A glutamate on a helix of the target, a bacterial BON domain-containing protein, lay against a loop of the starting antibody Fv. All structures, and all gains, losses and ties in binding reported here, were computed, not measured.

Target sequence: MLQHNVPTPDGKLREIILATFASDSQIASSGLRVGVLNGIAHLGGAVDSLAQRNAAEELAKHVHGIRGVVNRIEAPGAPSPSRTINLDLDD

Starting Fv, heavy chain (HC) and light chain (LC): VH: QVQLQESGGGLVNLGGSMTLSCVASGFTFSKYFMSWVRQTPEKTLELVAAILPGGKYTYYPDTLKGRVTISRDNAKKTLYLQMSSLNFEDTALYYCARQPVLSGAMDYWGQGTTVTVSS VL: DIELTQSPPSLPVSLGDQVSISCRSSQSLSDRYGINSLHWYLQKPGQSPKLVIYKASNRESGVPDRFSGSGSGTDFTLKISRVAAEDLGLYFCSQSILLQTTFGSGTKLEIK

Predicted complex (target, then binder):
């Protein structure tokens, strides 16, 4: 607990991550989506480069109170684990 | 150029209320954390309130909860502080400060507005 | 609240001296990646505080390289290698974890 009877809500952490993204010149215009559940940040959307994808993850990791990051941002050269699983199940 | 200009200070009676304002210019106001910080006559610095860029989430020290309210109007680039039940410990120079979300440091402070609580 | 204990409260110097100011935190200021949310401010007489060092060791733009910050966790130091007249004033350390900002009590750097 970061405050006595008021834990850090997932919505506050989400707003901090979104504000952090909006202030970063590499990814500010990318329209990234952020969800936070039980202190774990889930990142989605698309960016133009793998470097931007990695920058978004690094920014989210450093928000105090975040316990982990699940990076589902699409970028050129990034694998898609869900898509890979689906292709294996075809037919 | 970055500017933060506080106003609304002055003399106020014990138990009274007042509202401070801080008008911002020269930067994208809606992208910053904002805070009110006061400096006592003994020169100590104390956080009064903080607010996230969206305006939805705030923080108040436990000693001030219930009698201070921070708010922001991003369209007017203005930060507000409402204080009630004023006591002598509230006499201070009140600063508006911006905080980049990446560092959390207060990288620009206004000139301050003085609040003096008298009986 | 995270308490910051700053020492010394007053630091008389001669110009050109090397000095150090200590800030000790009641709780670790490190995140899980080793980043410390500890900052240093200088308030010159009659002026508002000005950021000198952020995140323990990063100089703010325009701050001379004679200023350096170090430390991690609970122990932090601001060092000035050759004190100049424009460095005199009141120094504060501060932490900014989750907007719950607290400040040290201050160190007055002044001429002997």
């Amino acid at each position: 607990m970061l405050q006595h009877n008021v834990p850090t809500p997932d919505g506050k952490l989400r707003e901090i991550i979104l504000a952090t993204f909006a202030s970063d010149s590499q990814i500010a215009s990318s329209g990234l989506r952020v969800g936070v559940l039980n202190g774990i940040a889930h990142l989605g959307g698309a960016v133009d480069s793998l470097a931007q994808r990695n920058a978004a993850e690094e920014l989210a990791k450093h928000v105090h109170g975040i316990r982990g990051v699940v990076n589902r941002i699409e970028a050129p050269g990034a694998p898609s684990p869900s898509r890979t699983i689906n292709l294996d199940l075809d037919d | 150029q970055v500017q933060l200009q506080e106003s609304g200070g002055g003399l106020v009676n014990l138990g009274g209320s007042m509202t401070l304002s801080c008008v911002a210019s020269g930067f994208t106001f809606s992208k910053y954390f904002m805070s009110w910080v006061r400096q006592t006559p003994e020169k100590t610095l104390e956080l009064v309130a903080a607010i996230l860029p969206g305006g939805k989430y705030t923080y108040y020290p436990d000693t001030l909860k219930g009698r201070v309210t921070i708010s922001r109007d991003n369209a007017k680039k203005t930060l507000y502080l409402q204080m009630s039940s004023l006591n002598f410990e509230d006499t201070a120079l009140y600063y508006c400060a911006r905080q980049p979300v990446l560092s959390g440091a207060m990288d620009y402070w206004g000139q301050g507005t003085t609040v003096t609580v008298s009986s | 609240d995270i308490e910051l204990t700053q020492s010394p409260p007053s630091l008389p110097v001669s110009l050109g001296d090397q000095v150090s100011i200590s800030c000790r935190s009641s709780q670790s200021l490190s995140d899980r990646y080793g980043i410390n949310s500890l900052h240093w401010y200088l308030q010159k007489p009659g002026q508002s505080p000005k950021l000198v060092i952020y995140k323990a060791s990063n100089r703010e733009s325009g701050v001379p390289d004679r200023f350096s910050g170090s430390g991690s966790g609970t122990d932090f130091t601001l060092k000035i290698s050759r004190v100049a007249a424009e460095d005199l004033g009141l120094y504060f350390c501060s932490q900014s974890i989750l907007l719950q900002t607290t400040f040290g009590s201050g160190t007055k750097l002044e001429i002997k």

Numbering ran sequentially along each chain, and residues without an HC or LC label belong to the target. The HC covered the helix from Gly11 to Ala22, including that glutamate, Glu15. The LC met Lys61, His62 and the following loop at His64 and Arg67. This Fv was the first incumbent, the best design so far, on which substitutions were made and against which they were judged.

The binder was changed by HC G54S + LC L98H, with no net effect on predicted binding. In CDR-H2, HC Ser54 kept the glycine's backbone hydrogen bond to Glu15 and added another through its hydroxyl. In CDR-L3, LC His98 rested against His64 as the leucine had. The extra bond brought no evident advantage, and the incumbent stayed.

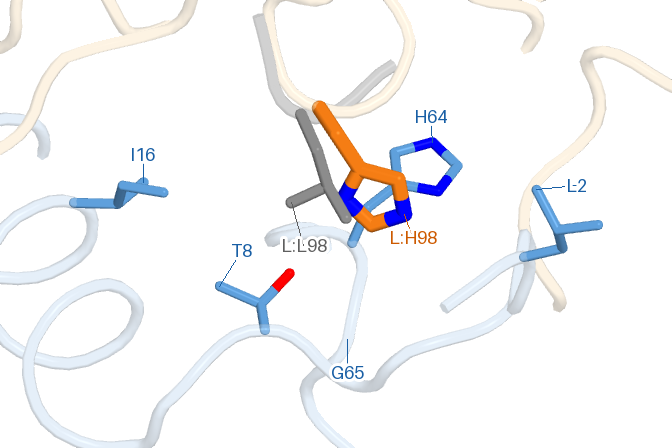
LC L98H near Thr8, Ile16 and His64, with the old side chain gray, the new one orange and target residues blue. Throughout, dashed lines are the polar contacts of just the one model drawn; the text counts only contacts that most of the models share.

With HC Y59G + HC L102F in place, the binder underperformed the incumbent in the prediction. HC Leu102, in CDR-H3, had packed against Thr20, while HC Tyr59 had no steady target contact. The new complex could not be modelled reliably, so contacts offered no explanation. Glycine may have loosened CDR-H2, but the pair was not separated, and both were dropped.

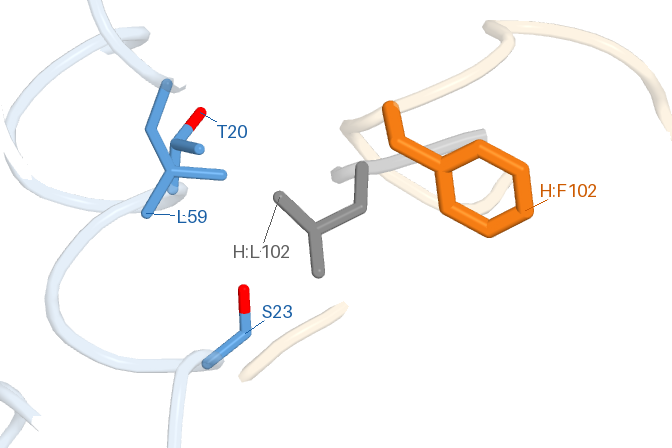
HC L102F near Thr20, Ser23 and Leu59.

With HC K31I + LC L98D, the binder was predicted to hold the target much more firmly. In CDR-H1, HC Ile31 gave up the lysine's hydrogen bond to the Ala22 backbone but packed against both Ala22 and Ser23, small residues that a compact nonpolar side chain can cover. LC Asp98 stayed against His64 and formed a salt bridge with Lys12, which leucine could not. Either substitution could have driven the gain, and both passed into the new incumbent.

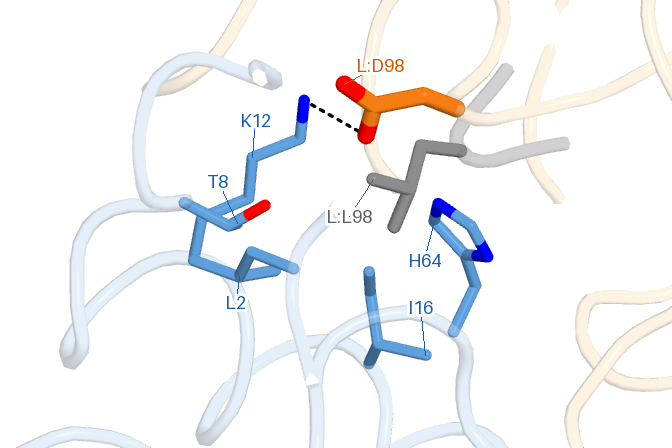
LC L98D with Thr8, Lys12 and His64.

For HC L102I + LC D98N, computed binding persisted about unchanged, and the incumbent was kept. HC Ile102 met Thr20 just as its isomer had. Neutral LC Asn98 lost the Lys12 salt bridge but still lay against His64. The charge therefore seemed dispensable, unless the isoleucine had compensated.

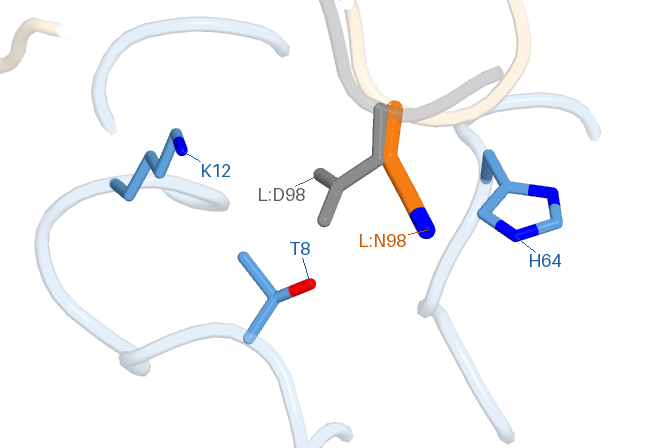
LC D98N with Thr8, Lys12 and His64.

HC Y57S + LC I35F + LC I97L brought a severe impairment of predicted binding and was discarded. HC Tyr57, in CDR-H2, had lain over Gly11 and Lys12 and hydrogen-bonded to the Lys12 backbone. LC Ile35 and LC Ile97 had only grazed His62 and His64, respectively. No dependable complex emerged. Losing the ring was the likeliest cause, since serine could hardly cover the helix surface that a glycine leaves open.

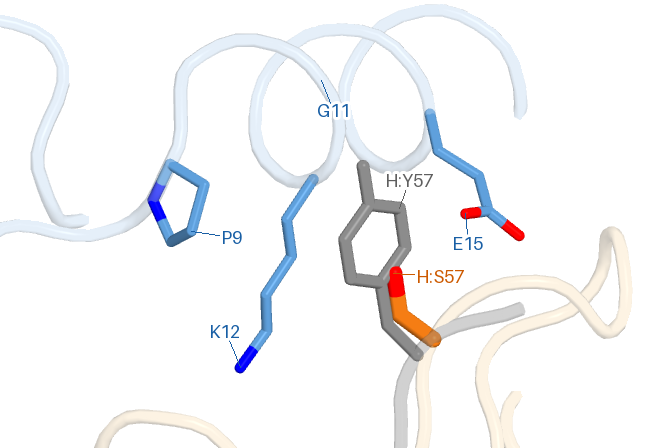
HC Y57S near Gly11, Lys12 and Glu15.

Carrying HC Y57R + LC I97V, the binder fell far below the incumbent in the calculation. Its placement on the target was again uncertain. Arginine had the length to reach Glu15, but it replaced an aromatic ring with a flexible, positive side chain beside Lys12. That seemed more consequential than trimming LC Ile97 at its marginal His64 contact.

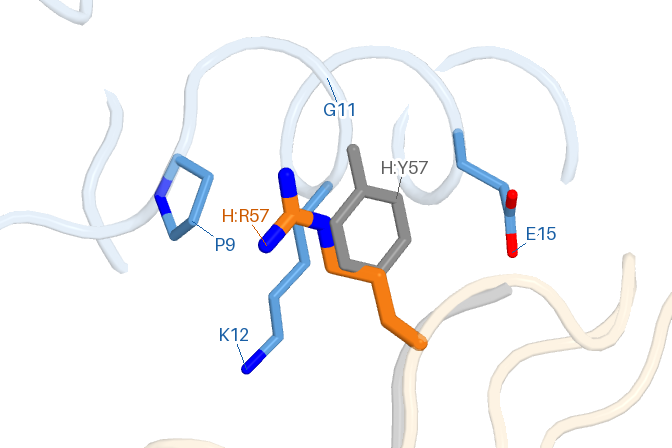
HC Y57R laid onto the earlier design's pose, near Gly11, Lys12 and Glu15.

With LC D31W + LC Y33W, the modelled binder held the target less firmly. In CDR-L1, LC Asp31 had only brushed His62, whereas LC Trp31 packed along His64, Gly65 and Ile66 and hydrogen-bonded to the backbone of Val63 and Ile66. LC Trp33 kept the tyrosine's Lys61 contact and bonded to that backbone, but lost His62. The binder shifted, bringing HC Leu102 to His62 and LC Asp98 to Thr8. The bulky rings may have forced a poorer overall fit despite the new contacts, and neither was kept.

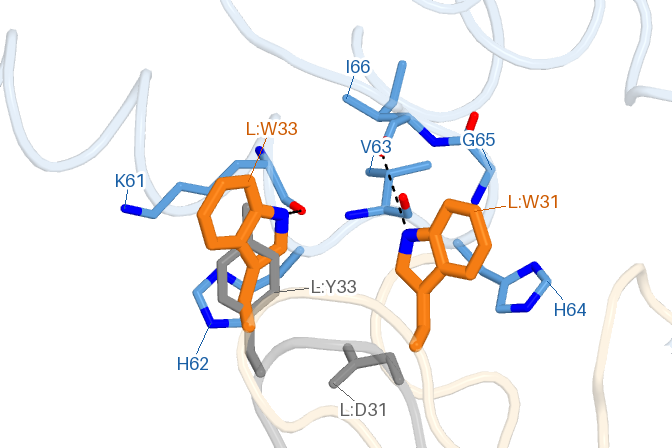
LC D31W + LC Y33W along the target from Lys61 to Ile66.

After HC K56R + LC N58K, predicted binding stayed level with the incumbent, which remained. HC Arg56 skimmed Glu15 as the lysine had, and LC position 58, in CDR-L2, made no steady contact in either form. HC Tyr57 picked up packing against Glu15 without apparent benefit.

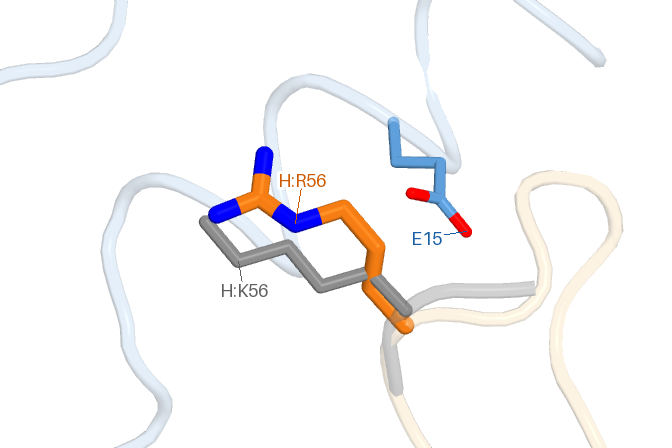
HC K56R beside Glu15.

The binder was changed by HC G54S + HC S103T, and predicted binding was enhanced. HC Ser54 again added a hydroxyl bond to Glu15, a natural pairing with a carboxylate, while HC Pro53 exchanged its contact with Ala19 for one with Glu15. HC position 103 had no steady target contact before or after. Since HC G54S had been neutral alongside LC L98H, the gain may have depended on the changed background or on the threonine shaping CDR-H3. This design became the incumbent.

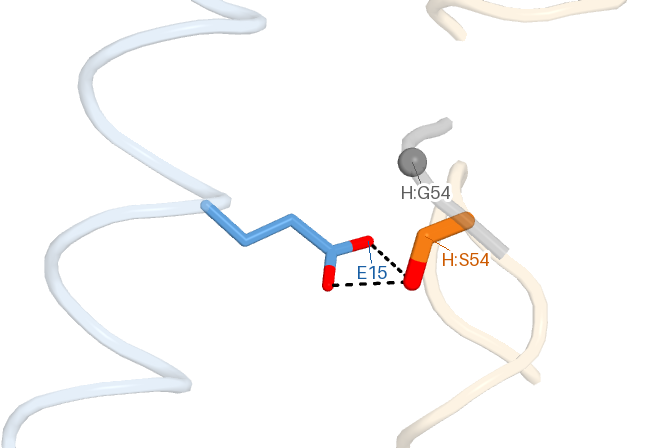
HC G54S beside Glu15.

With HC Y32S + HC L102F + LC Q100L in place, the binder was computed to underperform the incumbent. HC Phe102 extended from Thr20 to Leu59, but HC Ile31 lost Ser23, HC Phe33 lost Ile16, and HC Val101 moved from Thr20 to Ile16. LC Leu100 gave up the glutamine's faint contact with Gln3 and His4, and HC position 32 stayed off the target. The disturbed helix packing may have outweighed the ring's reach, and the set was dropped.

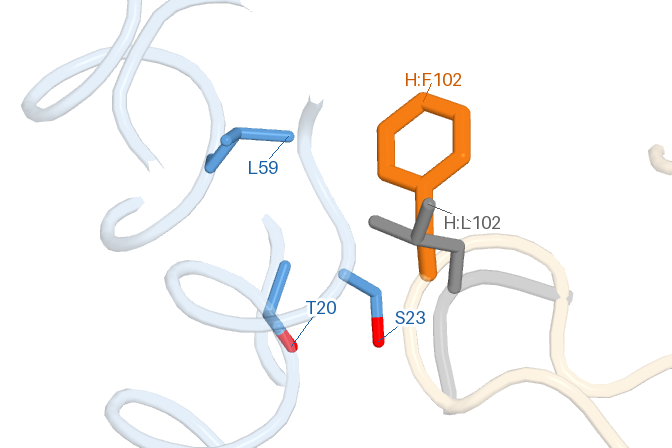
HC L102F with Thr20, Ser23 and Leu59.

With HC K56I + HC Y57G + LC I35V, the binder was expected to hold the target far less firmly. No trustworthy arrangement was found. HC Lys56 and LC Ile35 had been peripheral, so suspicion again fell on HC Tyr57, where glycine left nothing to cover Gly11 and Lys12.

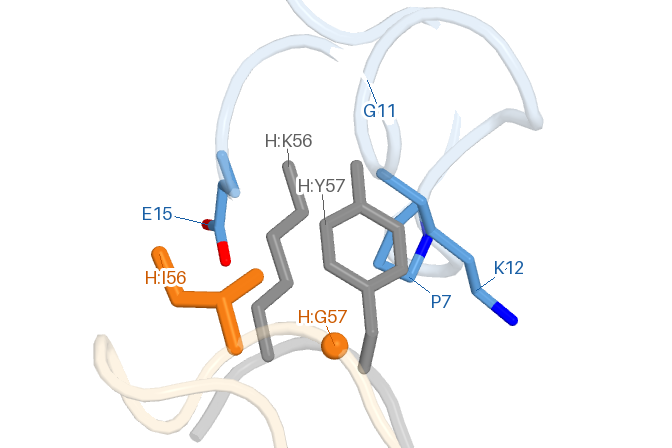
HC Y57G + HC K56I near Gly11, Lys12 and Glu15.

For HC I31R + HC K56T, predicted binding deteriorated relative to the incumbent. HC Arg31 behaved like the original lysine, packing on Ala22 and bonding to its backbone while leaving Ser23. HC Thr56 remained marginal at Glu15. Although HC Tyr57 gained contact with that glutamate, HC Leu52 and HC Pro53 lost theirs, and HC Ser54 lost its backbone bond. This loosening around Glu15 plausibly contributed.

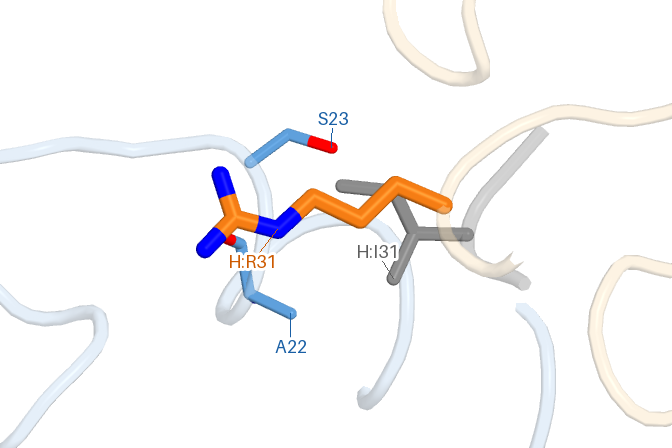
HC I31R beside Ala22 and Ser23.

HC F33V + LC Y33T + LC D98N impaired modelled binding and was set aside. HC Val33 no longer reached Ile16, the phenylalanine's hydrophobic partner. LC Thr33 kept His62 but lost the tyrosine's packing on Lys61 and hydrogen bond to Asp88. LC Asn98 merely grazed Thr8 and His64, where the aspartate had hydrogen-bonded to His64, and the binder shifted. Because LC D98N had been tolerated earlier, shrinking the aromatic residues seemed the likelier cause.

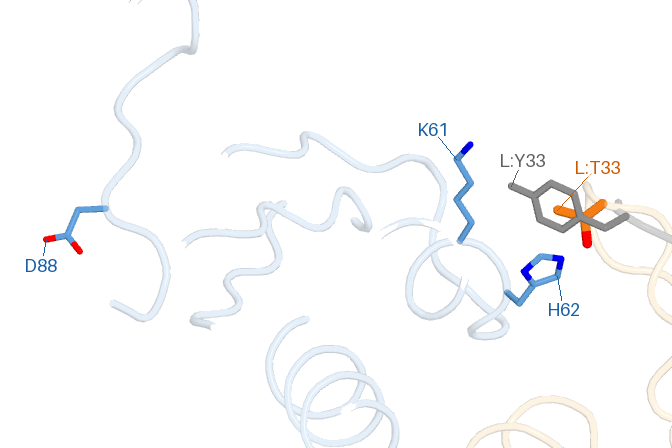
LC Y33T near Lys61, His62 and Asp88.

With HC L52M + HC Y57L in place, the binder trailed the incumbent by a wide predicted margin and had no well-defined position on the target. HC Leu52 had nestled among Lys12, Glu15 and Ile16, where flexible methionine may have fitted less well. HC Leu57 was hydrophobic but lacked both the tyrosine's flat ring and its hydroxyl, suggesting that hydrophobicity alone was not enough.

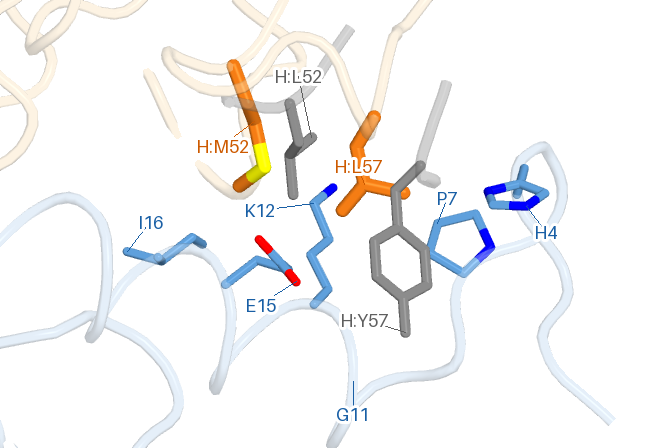
HC L52M + HC Y57L near Gly11, Lys12, Glu15 and Ile16.

With HC L102Y + LC R32Y, the binder held the target much less firmly in the model. HC Tyr102 still packed on Thr20, and LC Ile35 gained contact with His62. In CDR-L1, LC Tyr32 stayed against Arg67 but lost the arginine's hydrogen bond to the Ile66 backbone and its contact with Asp88. Arginine suits backbone carbonyls and nearby acids, so its removal was a plausible cause, though a poorly accommodated hydroxyl on HC Tyr102 could also have contributed.

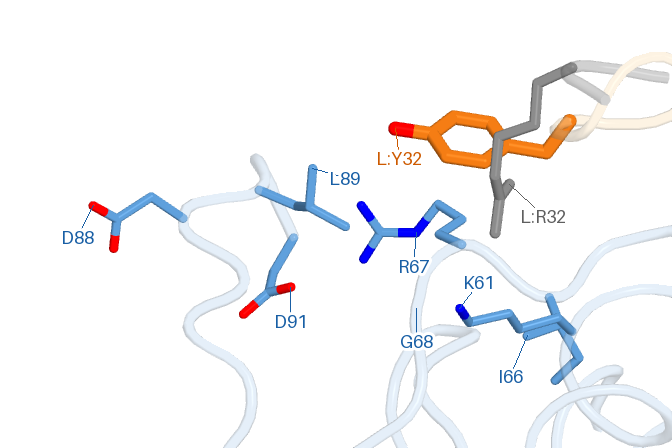
LC R32Y near Ile66, Arg67 and Asp88.

For HC S54V + LC Y33W + LC D98V, computed binding deteriorated sharply, and no convincing complex formed. The substitutions removed the polar groups through which HC Ser54 had bonded to Glu15, LC Tyr33 to Asp88 and LC Asp98 to His64. Valines beside such polar partners probably fitted badly, but the individual effects were unresolved.

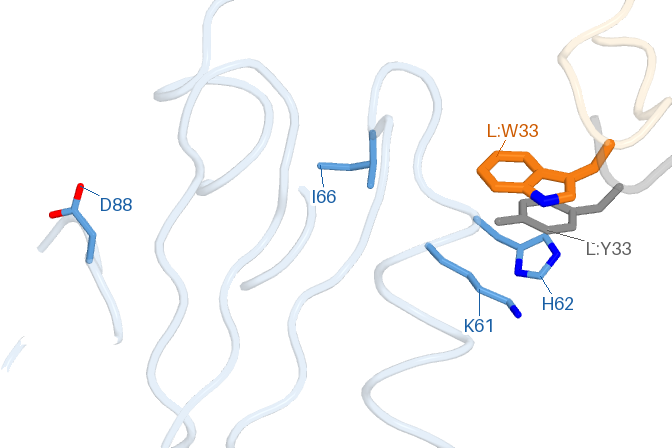
LC Y33W near Lys61, His62 and Asp88.

The binder was changed by HC Y32S + HC P100N + HC L102F, and a large enhancement of predicted binding followed, making this the incumbent. Where the leucine had met only Thr20, HC Phe102 spanned Thr20, Ser23, Asp24 and Leu59, and HC Phe33 added Ala19 to its Ile16 contact. HC positions 32 and 100 made no steady target contact before or after. HC Y32S + HC L102F had lost ground when accompanied by LC Q100L. Replacing the rigid proline may have let CDR-H3 seat the ring better, or keeping LC Gln100 may have mattered.

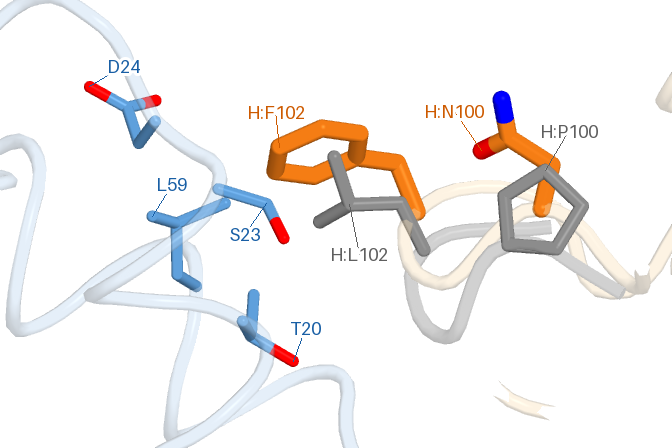
HC L102F + HC P100N with Thr20, Ser23, Asp24 and Leu59.

That design was the best overall, with a confidently modelled interface and predicted binding far above the start. It carried HC K31I + HC Y32S + HC G54S + HC P100N + HC L102F + HC S103T + LC L98D.

Final sequence: VH: QVQLQESGGGLVNLGGSMTLSCVASGFTFSISFMSWVRQTPEKTLELVAAILPSGKYTYYPDTLKGRVTISRDNAKKTLYLQMSSLNFEDTALYYCARQNVFTGAMDYWGQGTTVTVSS VL: DIELTQSPPSLPVSLGDQVSISCRSSQSLSDRYGINSLHWYLQKPGQSPKLVIYKASNRESGVPDRFSGSGSGTDFTLKISRVAAEDLGLYFCSQSIDLQTTFGSGTKLEIK

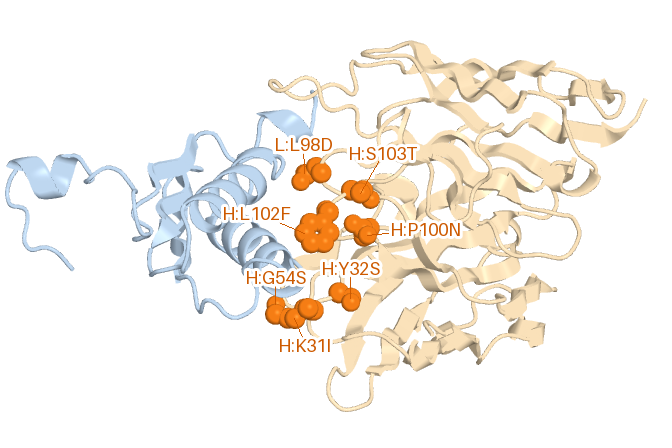
The final complex, with the target pale blue, the binder pale orange and side chains that differ from the start as orange spheres.

The predictions favored a binder that covered the helix from Gly11 to Ser23 with close-fitting, largely nonpolar side chains: tyrosine at HC 57 over Gly11 and Lys12, leucine at HC 52 and phenylalanine at HC 33 against Ile16, and isoleucine at HC 31 against Ala22. Phenylalanine at HC 102 bridged Thr20 and Leu59, but belonged to a favored design only alongside HC P100N.

Polar partners were preferred elsewhere: serine at HC 54 for Glu15, arginine at LC 32 for the backbone around Ile66, tyrosine at LC 33 beside Lys61 and His62, and aspartate at LC 98 between Lys12 and His64, where asparagine was tolerated in one design. The predictions argued most consistently against replacing HC Tyr57, and also against tryptophans in CDR-L1, shrinking the interface aromatics and stripping those polar groups. Because every design combined substitutions, each preference remained an inference.